Shaping a nanobody against a psq-type helix-turn-helix domain

The starting design was a 113-residue nanobody that sat against a largely helical site on an HTH psq-type domain-containing protein from an unclassified Rathayibacter. The structures and effects described here come from a structural model, so they are plausible predictions that no experiment has verified.

Target sequence: MRLSDEQKTKLAAEYAAGGNIRQLAMSWGVSREAVRSALKQQHVPVRQVVLTENQLEDAASMKTRGWSLNQLGALYGVDPKTMKARLLARAQGSE

Starting nanobody: DVQLVESGGGLVQPGGSLRLSCAASESIFRNSFMAWYRQGPGEQRELVAVINIVGTAVYADSVKGRFTISRDNAKNMVYLLMSNLRPEDTAVYYCNRIGGGPWGQGTQVTVSS

Folding the sequences together gives this model.
Amino acid sequence: MRLSDEQKTKLAAEYAAGGNIRQLAMSWGVSREAVRSALKQQHVPVRQVVLTENQLEDAASMKTRGWSLNQLGALYGVDPKTMKARLLARAQGSE
Amino acid sequence: DVQLVESGGGLVQPGGSLRLSCAASESIFRNSFMAWYRQGPGEQRELVAVINIVGTAVYADSVKGRFTISRDNAKNMVYLLMSNLRPEDTAVYYCNRIGGGPWGQGTQVTVSS
């Protein structure tokens, strides 16, 4: 599905209001790449999904207590595979 | 000074409902994932629900489907709607940011016939 210029403007406004790319893709019924392309066309820089050290500590604690990667991914706005990779990288670097 | 104030607890019968409220200071609430914890008699404090800045919520399996966490970012408030309460839900309930910090006094929820 191709977004109109008006739809891209509204999508960019929702992103600026705090929407993440995954949520916008779901709500607009388009791929995440379509969302990224729309933001690029609107000259809106894509925020990097970078978890801070404190966020990784919180997520790691939740994982140890039995919370799922799907739940953590939903909270932090990342895929479960990305969440797993970030937690593994933290564990290897926290010697 | 008090940074977290929990309220809305009480004594209810099994199957009952309660709505907990939490007034949080701006410094705790701003840009934070907020959470409800509970601590039963002789137990460690456990995390039962978390809500991120935009309202996405996740729940512990023991409360999923019965509890609903929500937040009001304009008022720095967090809520926990508890339905179909069971005796095992008896605990002192605390709110905080995810990761914890200074704790409020909590609010006692007692589920008993």

Residues are numbered sequentially along each chain, without an antibody scheme. The binder's CDR2 and neighboring framework covered the target's Met62, Trp67, Gln71, Ala74 and Leu75, while CDR1 reached its Leu75 and Tyr76, and CDR3 its Asp58 and Met62. Each round modified the best design so far, called the parent.

Round 1 combined Val50→Phe/Tyr59→Val/Ile98→Val. In CDR2, Val50 had rested on the target's Leu75, and the backbone of Tyr59 had hydrogen-bonded to the target's Gln71. In CDR3, Ile98 had lain against the target's Asp58 and Met62. The predicted effect on binding was strongly unfavorable. The model could not place the variant reliably, and no single substitution could be blamed from this round alone.

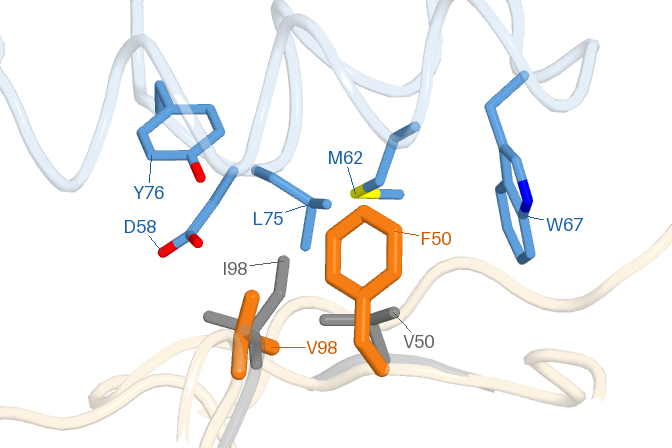
Val50→Phe and Ile98→Val laid onto the parent's pose, with old side chains in gray, new ones in orange, and the target's Asp58, Met62, Trp67, Leu75 and Tyr76 in blue. Here and below, any dashes link polar atoms that lie close in one sampled model; a bond that most other predictions lack is treated as absent in the text.

Round 2 tried Val50→Phe by itself, again replacing the valine that touched the target's Leu75. If tested, this variant would be expected to fall far behind the parent. No dependable pose emerged, probably because the ring needed more room than the site offered. This substitution was enough to account for round 1.

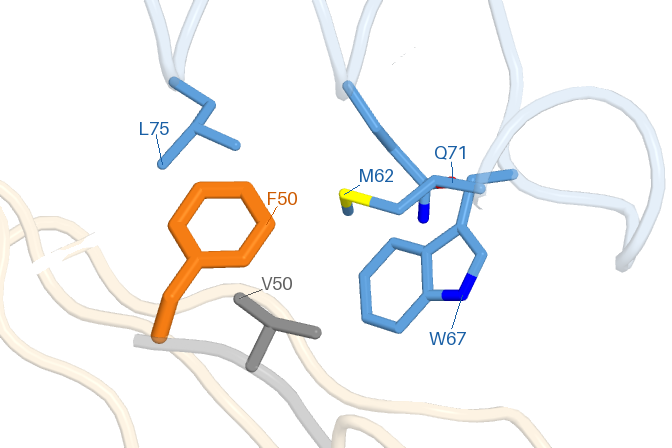
Val50→Phe near the target's Met62, Trp67, Gln71 and Leu75.

Round 3 made Asn52→Val in CDR2, where the asparagine had hydrogen-bonded to the backbone of the target's Leu75. The substitution severely compromised predicted affinity and left the docking uncertain. A valine side chain cannot form hydrogen bonds, so the change likely removed an anchor that helped position the loop.

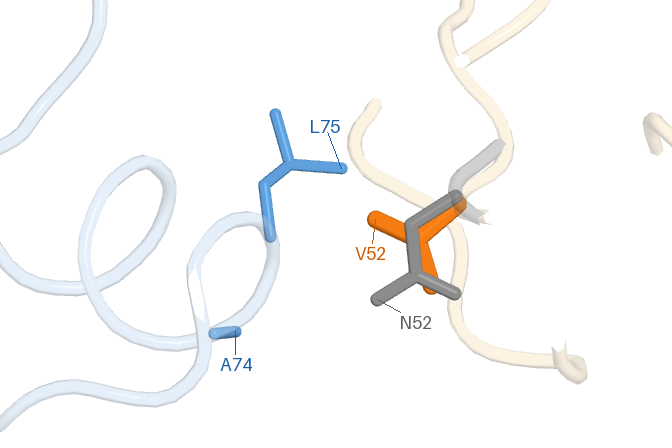
Asn52→Val laid onto the parent's pose beside the target's Ala74 and Leu75.

Round 4 introduced Phe33→Trp in CDR1, whose phenyl ring had leaned on the target's Leu75 and Tyr76. The computed effect on binding was highly unfavorable, and no convincing complex formed. Tryptophan is also aromatic, but its fused rings were perhaps too wide for the space.

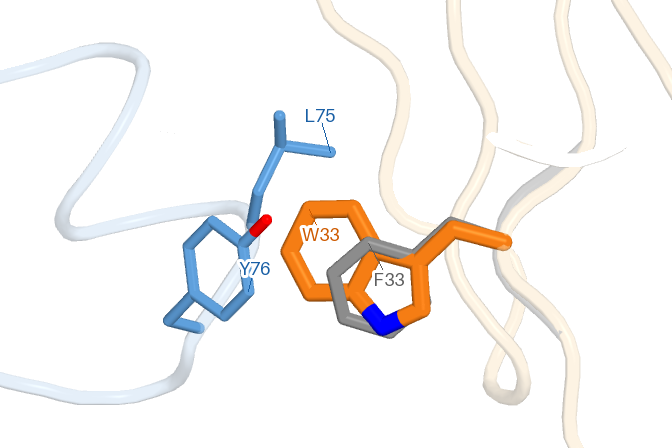
Phe33→Trp laid onto the parent's pose next to the target's Leu75 and Tyr76.

Round 5 made Thr56→Ile in CDR2, where threonine had touched the target's Ala74. The variant was predicted to come out ahead of the parent. Isoleucine kept that contact and reached the target's Met26 and Ser27, while the binder's Ile53 settled against the target's Gly18. A longer, nonpolar side chain apparently bridged two parts of the target better. Ile56 was carried forward.

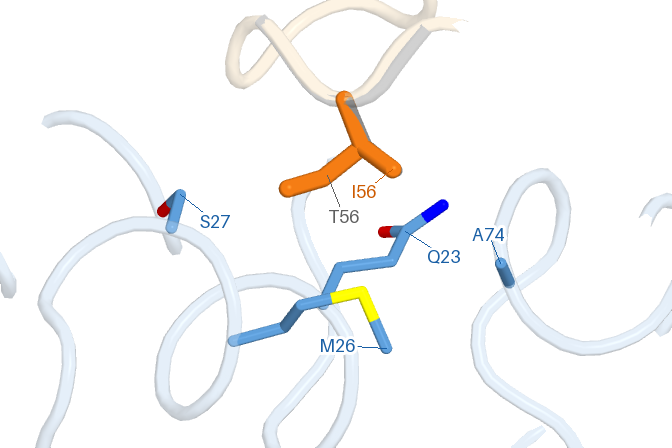
Thr56→Ile, with the old binder laid onto the new pose, among the target's Gln23, Met26, Ser27 and Ala74.

Round 6 combined Asn52→Val/Val58→Ile/Tyr59→Ala in CDR2. Asn52 and Tyr59 had made the hydrogen bonds to the target's Leu75 and Gln71, and Val58 had nestled among the target's Trp67, Gln71 and Leu75. Together the substitutions sharply reduced predicted affinity, and the pose became unreliable. Val52 had already had that effect alone, so the round said little about the other two.

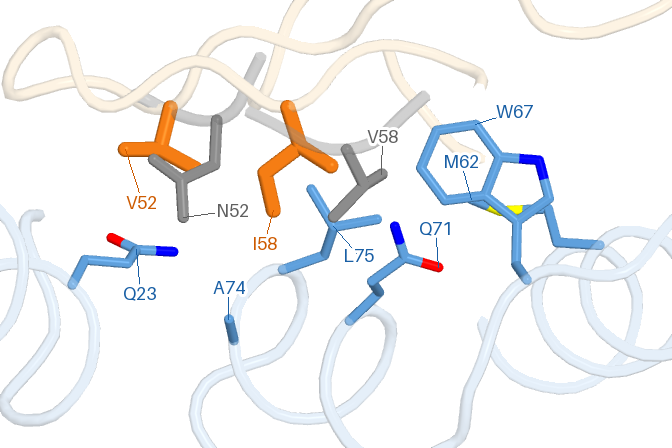
Val58→Ile and Asn52→Val near the target's Trp67, Gln71, Ala74 and Leu75.

Round 7 tried Phe33→Tyr, changing the CDR1 ring that lay on the target's Leu75 and Tyr76. The modelled effect on binding was favorable. Tyrosine preserved both contacts and added a hydrogen bond to the target's Gln23. Unlike tryptophan, it kept the shape of the original ring, which probably let its hydroxyl find a partner without disturbing the fit. Tyr33 joined Ile56 in the parent.

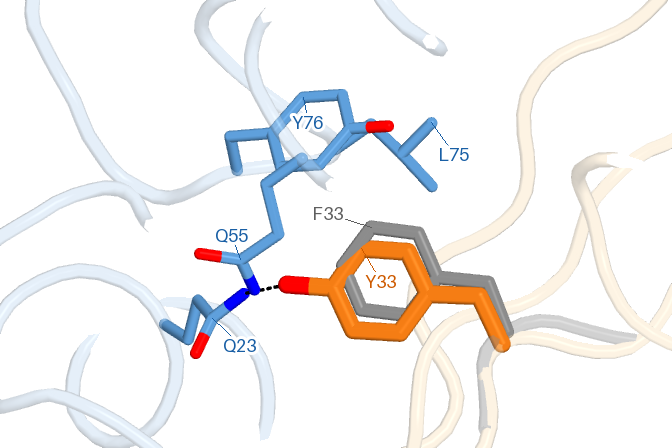
Phe33→Tyr with the target's Gln23, Gln55, Leu75 and Tyr76.

Round 8 made Val58→Tyr at the CDR2 position surrounded by the target's Trp67, Gln71 and Leu75. In a test, it would be expected to trail the parent by a wide margin. The model found no trustworthy arrangement. Valine already touched three target residues, and a large ring there probably pushed the surfaces apart.

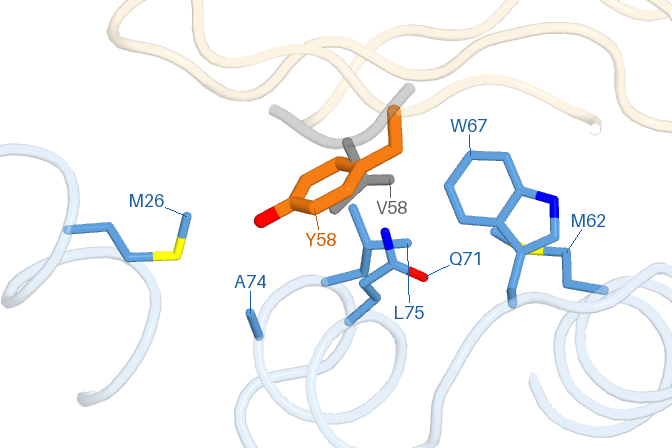
Val58→Tyr among the target's Met62, Trp67, Gln71 and Leu75.

Round 9 introduced Val50→Pro at the CDR2 contact with the target's Leu75. The substitution left predicted affinity about where it was, and the parent was retained. Proline touched the target's Trp67 as well as Leu75. Being compact and nonpolar, it presumably fitted where phenylalanine had not, although the extra contact brought no clear gain.

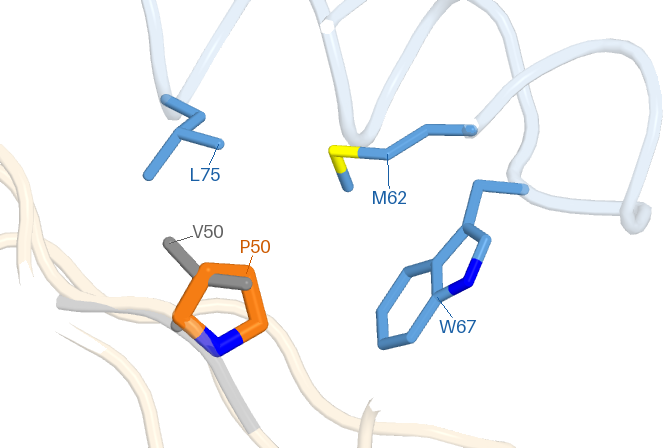
Pro in place of the binder's Val50, beside the target's Met62, Trp67 and Leu75.

Round 10 combined Asn31→Glu/Tyr33→Met/Asn52→Tyr. Asn31, in CDR1, had only grazed the target's Ala17. Tyr33 had engaged the target's Gln23, Leu75 and Tyr76, and Asn52 had both rested on Leu75 and bonded to its backbone. The predicted effect on binding was very unfavorable, with no credible pose. Replacing two hydrogen-bonding side chains at once was a plausible cause, but the three contributions could not be separated.

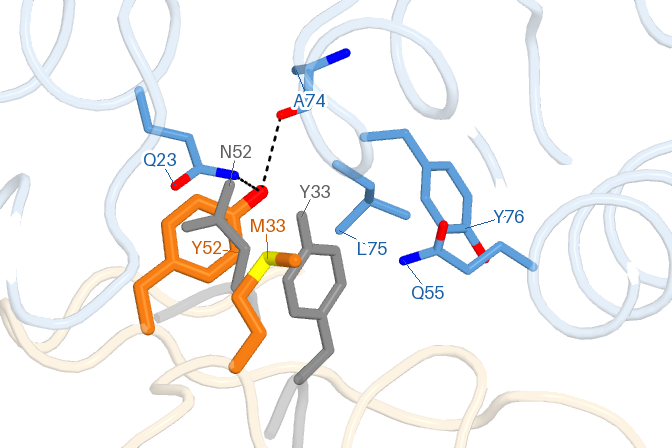
Tyr33→Met and Asn52→Tyr near the target's Gln23, Ala74, Leu75 and Tyr76.

Round 11 combined Asn31→Gly/Tyr33→His/Ile53→Thr. Asn31 had brushed the target's Ala17, Tyr33 had joined the target's Gln23 to its Leu75 and Tyr76, and Ile53, in CDR2, had touched the target's Gly18. The variant was computed to finish well behind the parent. Histidine still met Leu75 and Tyr76 but lost the bond to Gln23, and neither Gly31 nor Thr53 held a lasting contact. The shorter, more polar ring may have been costly, though it was not tried alone.

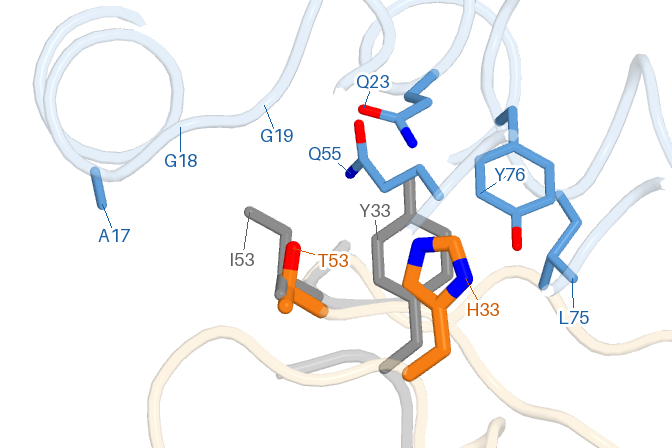
Tyr33→His and Ile53→Thr with the target's Ala17, Gly18, Gln23, Leu75 and Tyr76.

Round 12 made Ile51→Met at a CDR2 position that scarcely reached the target's Leu75. The substitution spared predicted affinity without improving it, so the parent stood. Methionine was just as marginal a contact, suggesting that this side chain had little part in the interface.

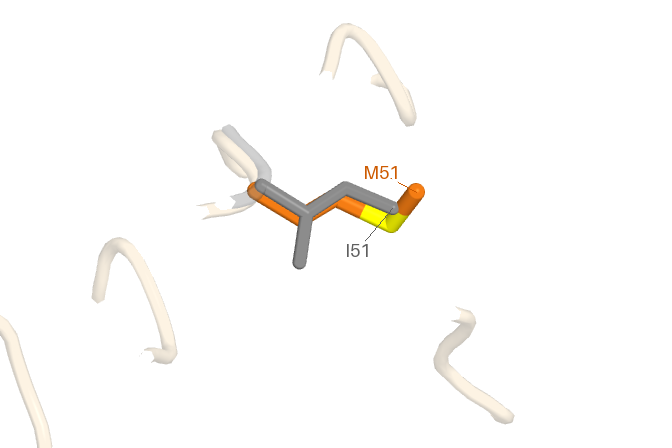
Ile51→Met, with no target residue close enough to be drawn.

Round 13 combined Asn31→Thr/Tyr59→Leu/Gly99→Ser. Asn31 and the CDR3 residue Gly99 had made glancing contact with the target's Ala17 and Asp58, respectively, and Tyr59 had bonded to the target's Gln71. The modelled effect on binding was essentially null, and none was kept. Thr31 had no stable contact, Ser99 still only skimmed Asp58, and Leu59 retained the backbone bond. Elsewhere, the binder's Tyr37 gained a hydrogen bond to the target's Arg65, and its Val50 reached the target's Met62. The contacts did not explain why these additions brought no benefit.

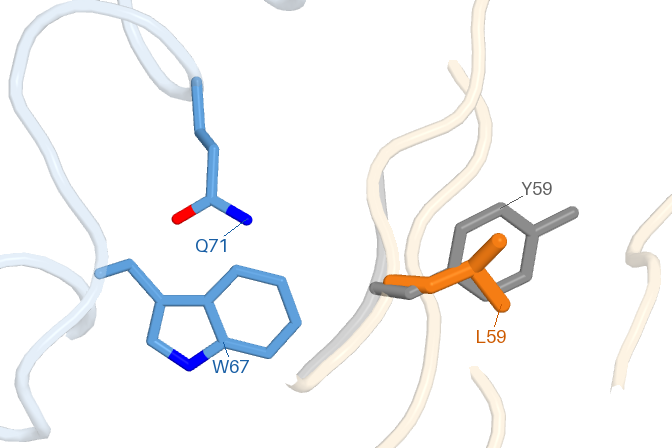
Tyr59→Leu beside the target's Trp67 and Gln71.

Round 14 tried Tyr59→Phe alone, at the CDR2 residue whose backbone bonded to the target's Gln71. If tested, it would be expected to come out level with the parent, which stayed in place. The bond persisted, as it had with leucine. Because it came from the main chain, the identity of the side chain probably mattered little.

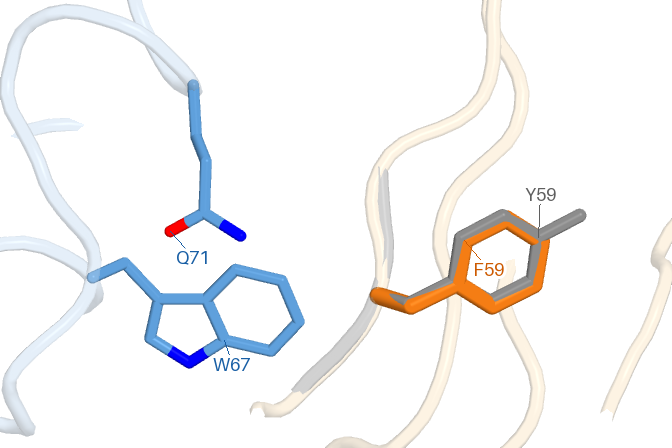
Tyr59→Phe beside the target's Trp67 and Gln71.

Round 15 made Val50→Ala, shortening the CDR2 side chain that rested on the target's Leu75. Predicted affinity was roughly preserved, and valine was retained. Even alanine still touched Leu75. Taken with proline and phenylalanine, this suggested a position that accepted several small side chains but had a firm upper limit on size.

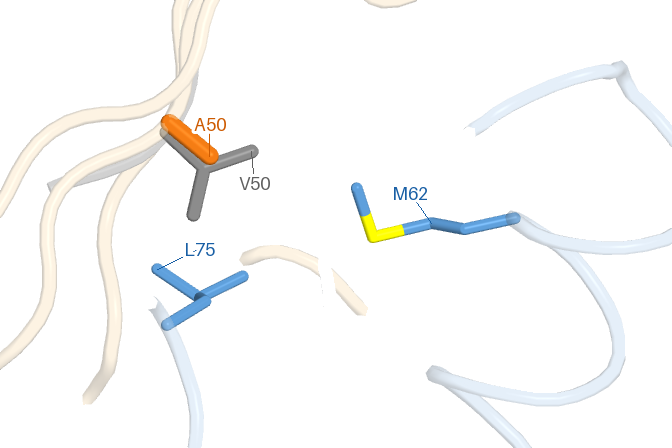
Val50→Ala near the target's Met62 and Leu75.

Round 16 combined Ile53→Thr/Val54→Leu/Gly99→Arg. In CDR2, Ile53 had touched the target's Gly18, and Val54 the target's Gln23, Leu24 and Ser27. In CDR3, Gly99 had hardly reached the target's Asp58. The predicted effect on binding was favorable, and all three were carried forward. Arg99 lay along the target's Glu57, Asp58 and Ser61 and formed salt bridges with both acids. Leu54 kept Gln23 and Leu24 but traded Ser27 for the target's Glu14, while Thr53 made no persistent contact. The binder's Leu47 and Val50 gained the target's Arg65 and Met62, respectively, and its Ile56 lost Ser27. Charge pairing was an attractive explanation, but no variant isolated it. Thr53 had also appeared in round 11, which made it a less likely cause of that loss.

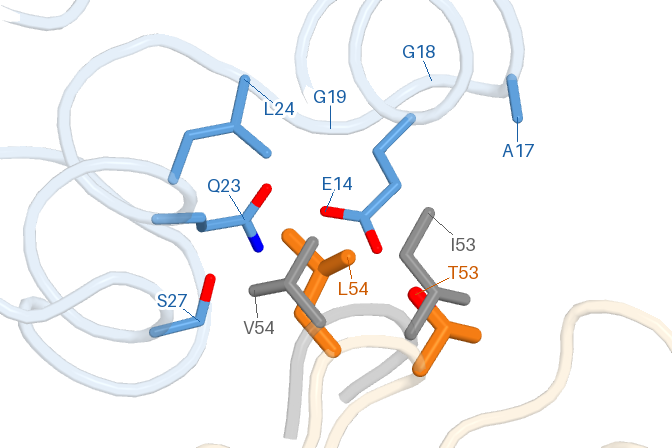
Val54→Leu and Ile53→Thr near the target's Glu14, Gly18, Gln23, Leu24 and Ser27.

Round 17 made Ile98→Lys in CDR3, where isoleucine had lain against the target's Asp58 and Met62. The variant was predicted to fall far behind the parent. Lysine kept Met62 but lost Asp58 instead of pairing with it. The neighboring Arg99 gained the target's Asn54 but stopped packing against Glu57, and the binder's Leu47 and Val50 lost their contacts with the target's Arg65 and Met62. This position apparently needed a nonpolar shape more than a second positive charge.

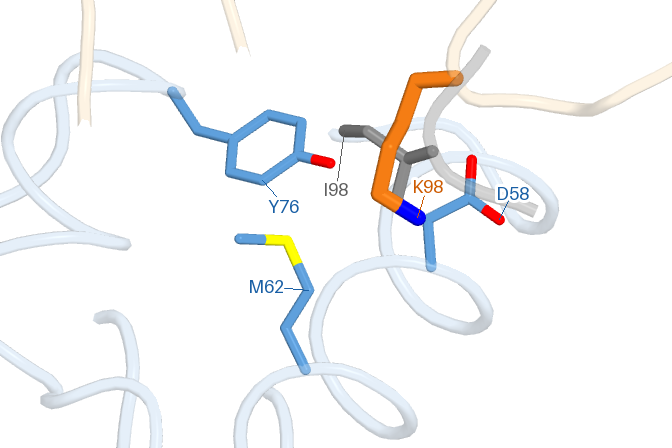
Ile98→Lys with the target's Asp58, Met62 and Tyr76.

The best design overall was therefore that of round 16, carrying Phe33→Tyr/Ile53→Thr/Val54→Leu/Thr56→Ile/Gly99→Arg. Its interface was modelled with confidence, and it was predicted to bind far better than the starting nanobody.

Final nanobody: DVQLVESGGGLVQPGGSLRLSCAASESIFRNSYMAWYRQGPGEQRELVAVINTLGIAVYADSVKGRFTISRDNAKNMVYLLMSNLRPEDTAVYYCNRIRGGPWGQGTQVTVSS

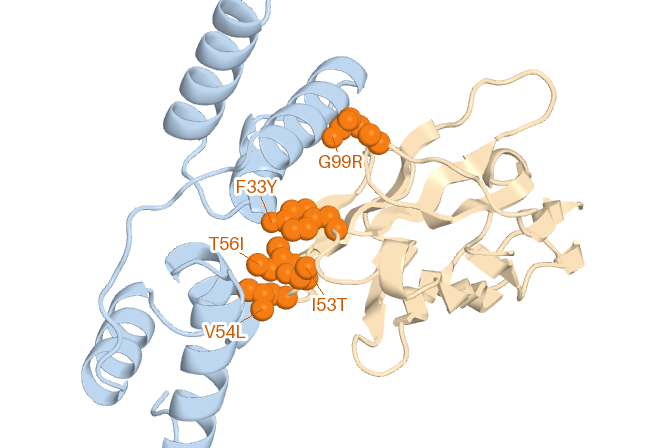
The whole final complex, with the target in pale blue, the binder in pale orange and the side chains that differ from the start as orange spheres.

The predictions favored a close-fitting, mostly nonpolar core over the target's Met62, Trp67 and Leu75. On the binder, that meant a small side chain at 50, valine at 58 and isoleucine at 98, supported by the framework's Leu47 and Ala60. They also favored Asn52 for its bond to the target's Leu75 backbone, and Tyr33 for covering the target's Leu75 and Tyr76 while bonding to its Gln23. Position 59 contributed through its backbone and tolerated other large side chains.

Around that core, the predictions favored longer reach. The binder's Ile56, which finally lay against the target's Gln23 and Met26, helped on its own. Leu54 beside the target's Glu14, Gln23 and Leu24, and Arg99 facing its acidic Glu57 and Asp58, were supported only as a set with Thr53. The changes to avoid were aromatic bulk at binder positions 50 and 58, tryptophan at 33, loss of the hydrogen-bonding side chain at 52, and lysine at 98.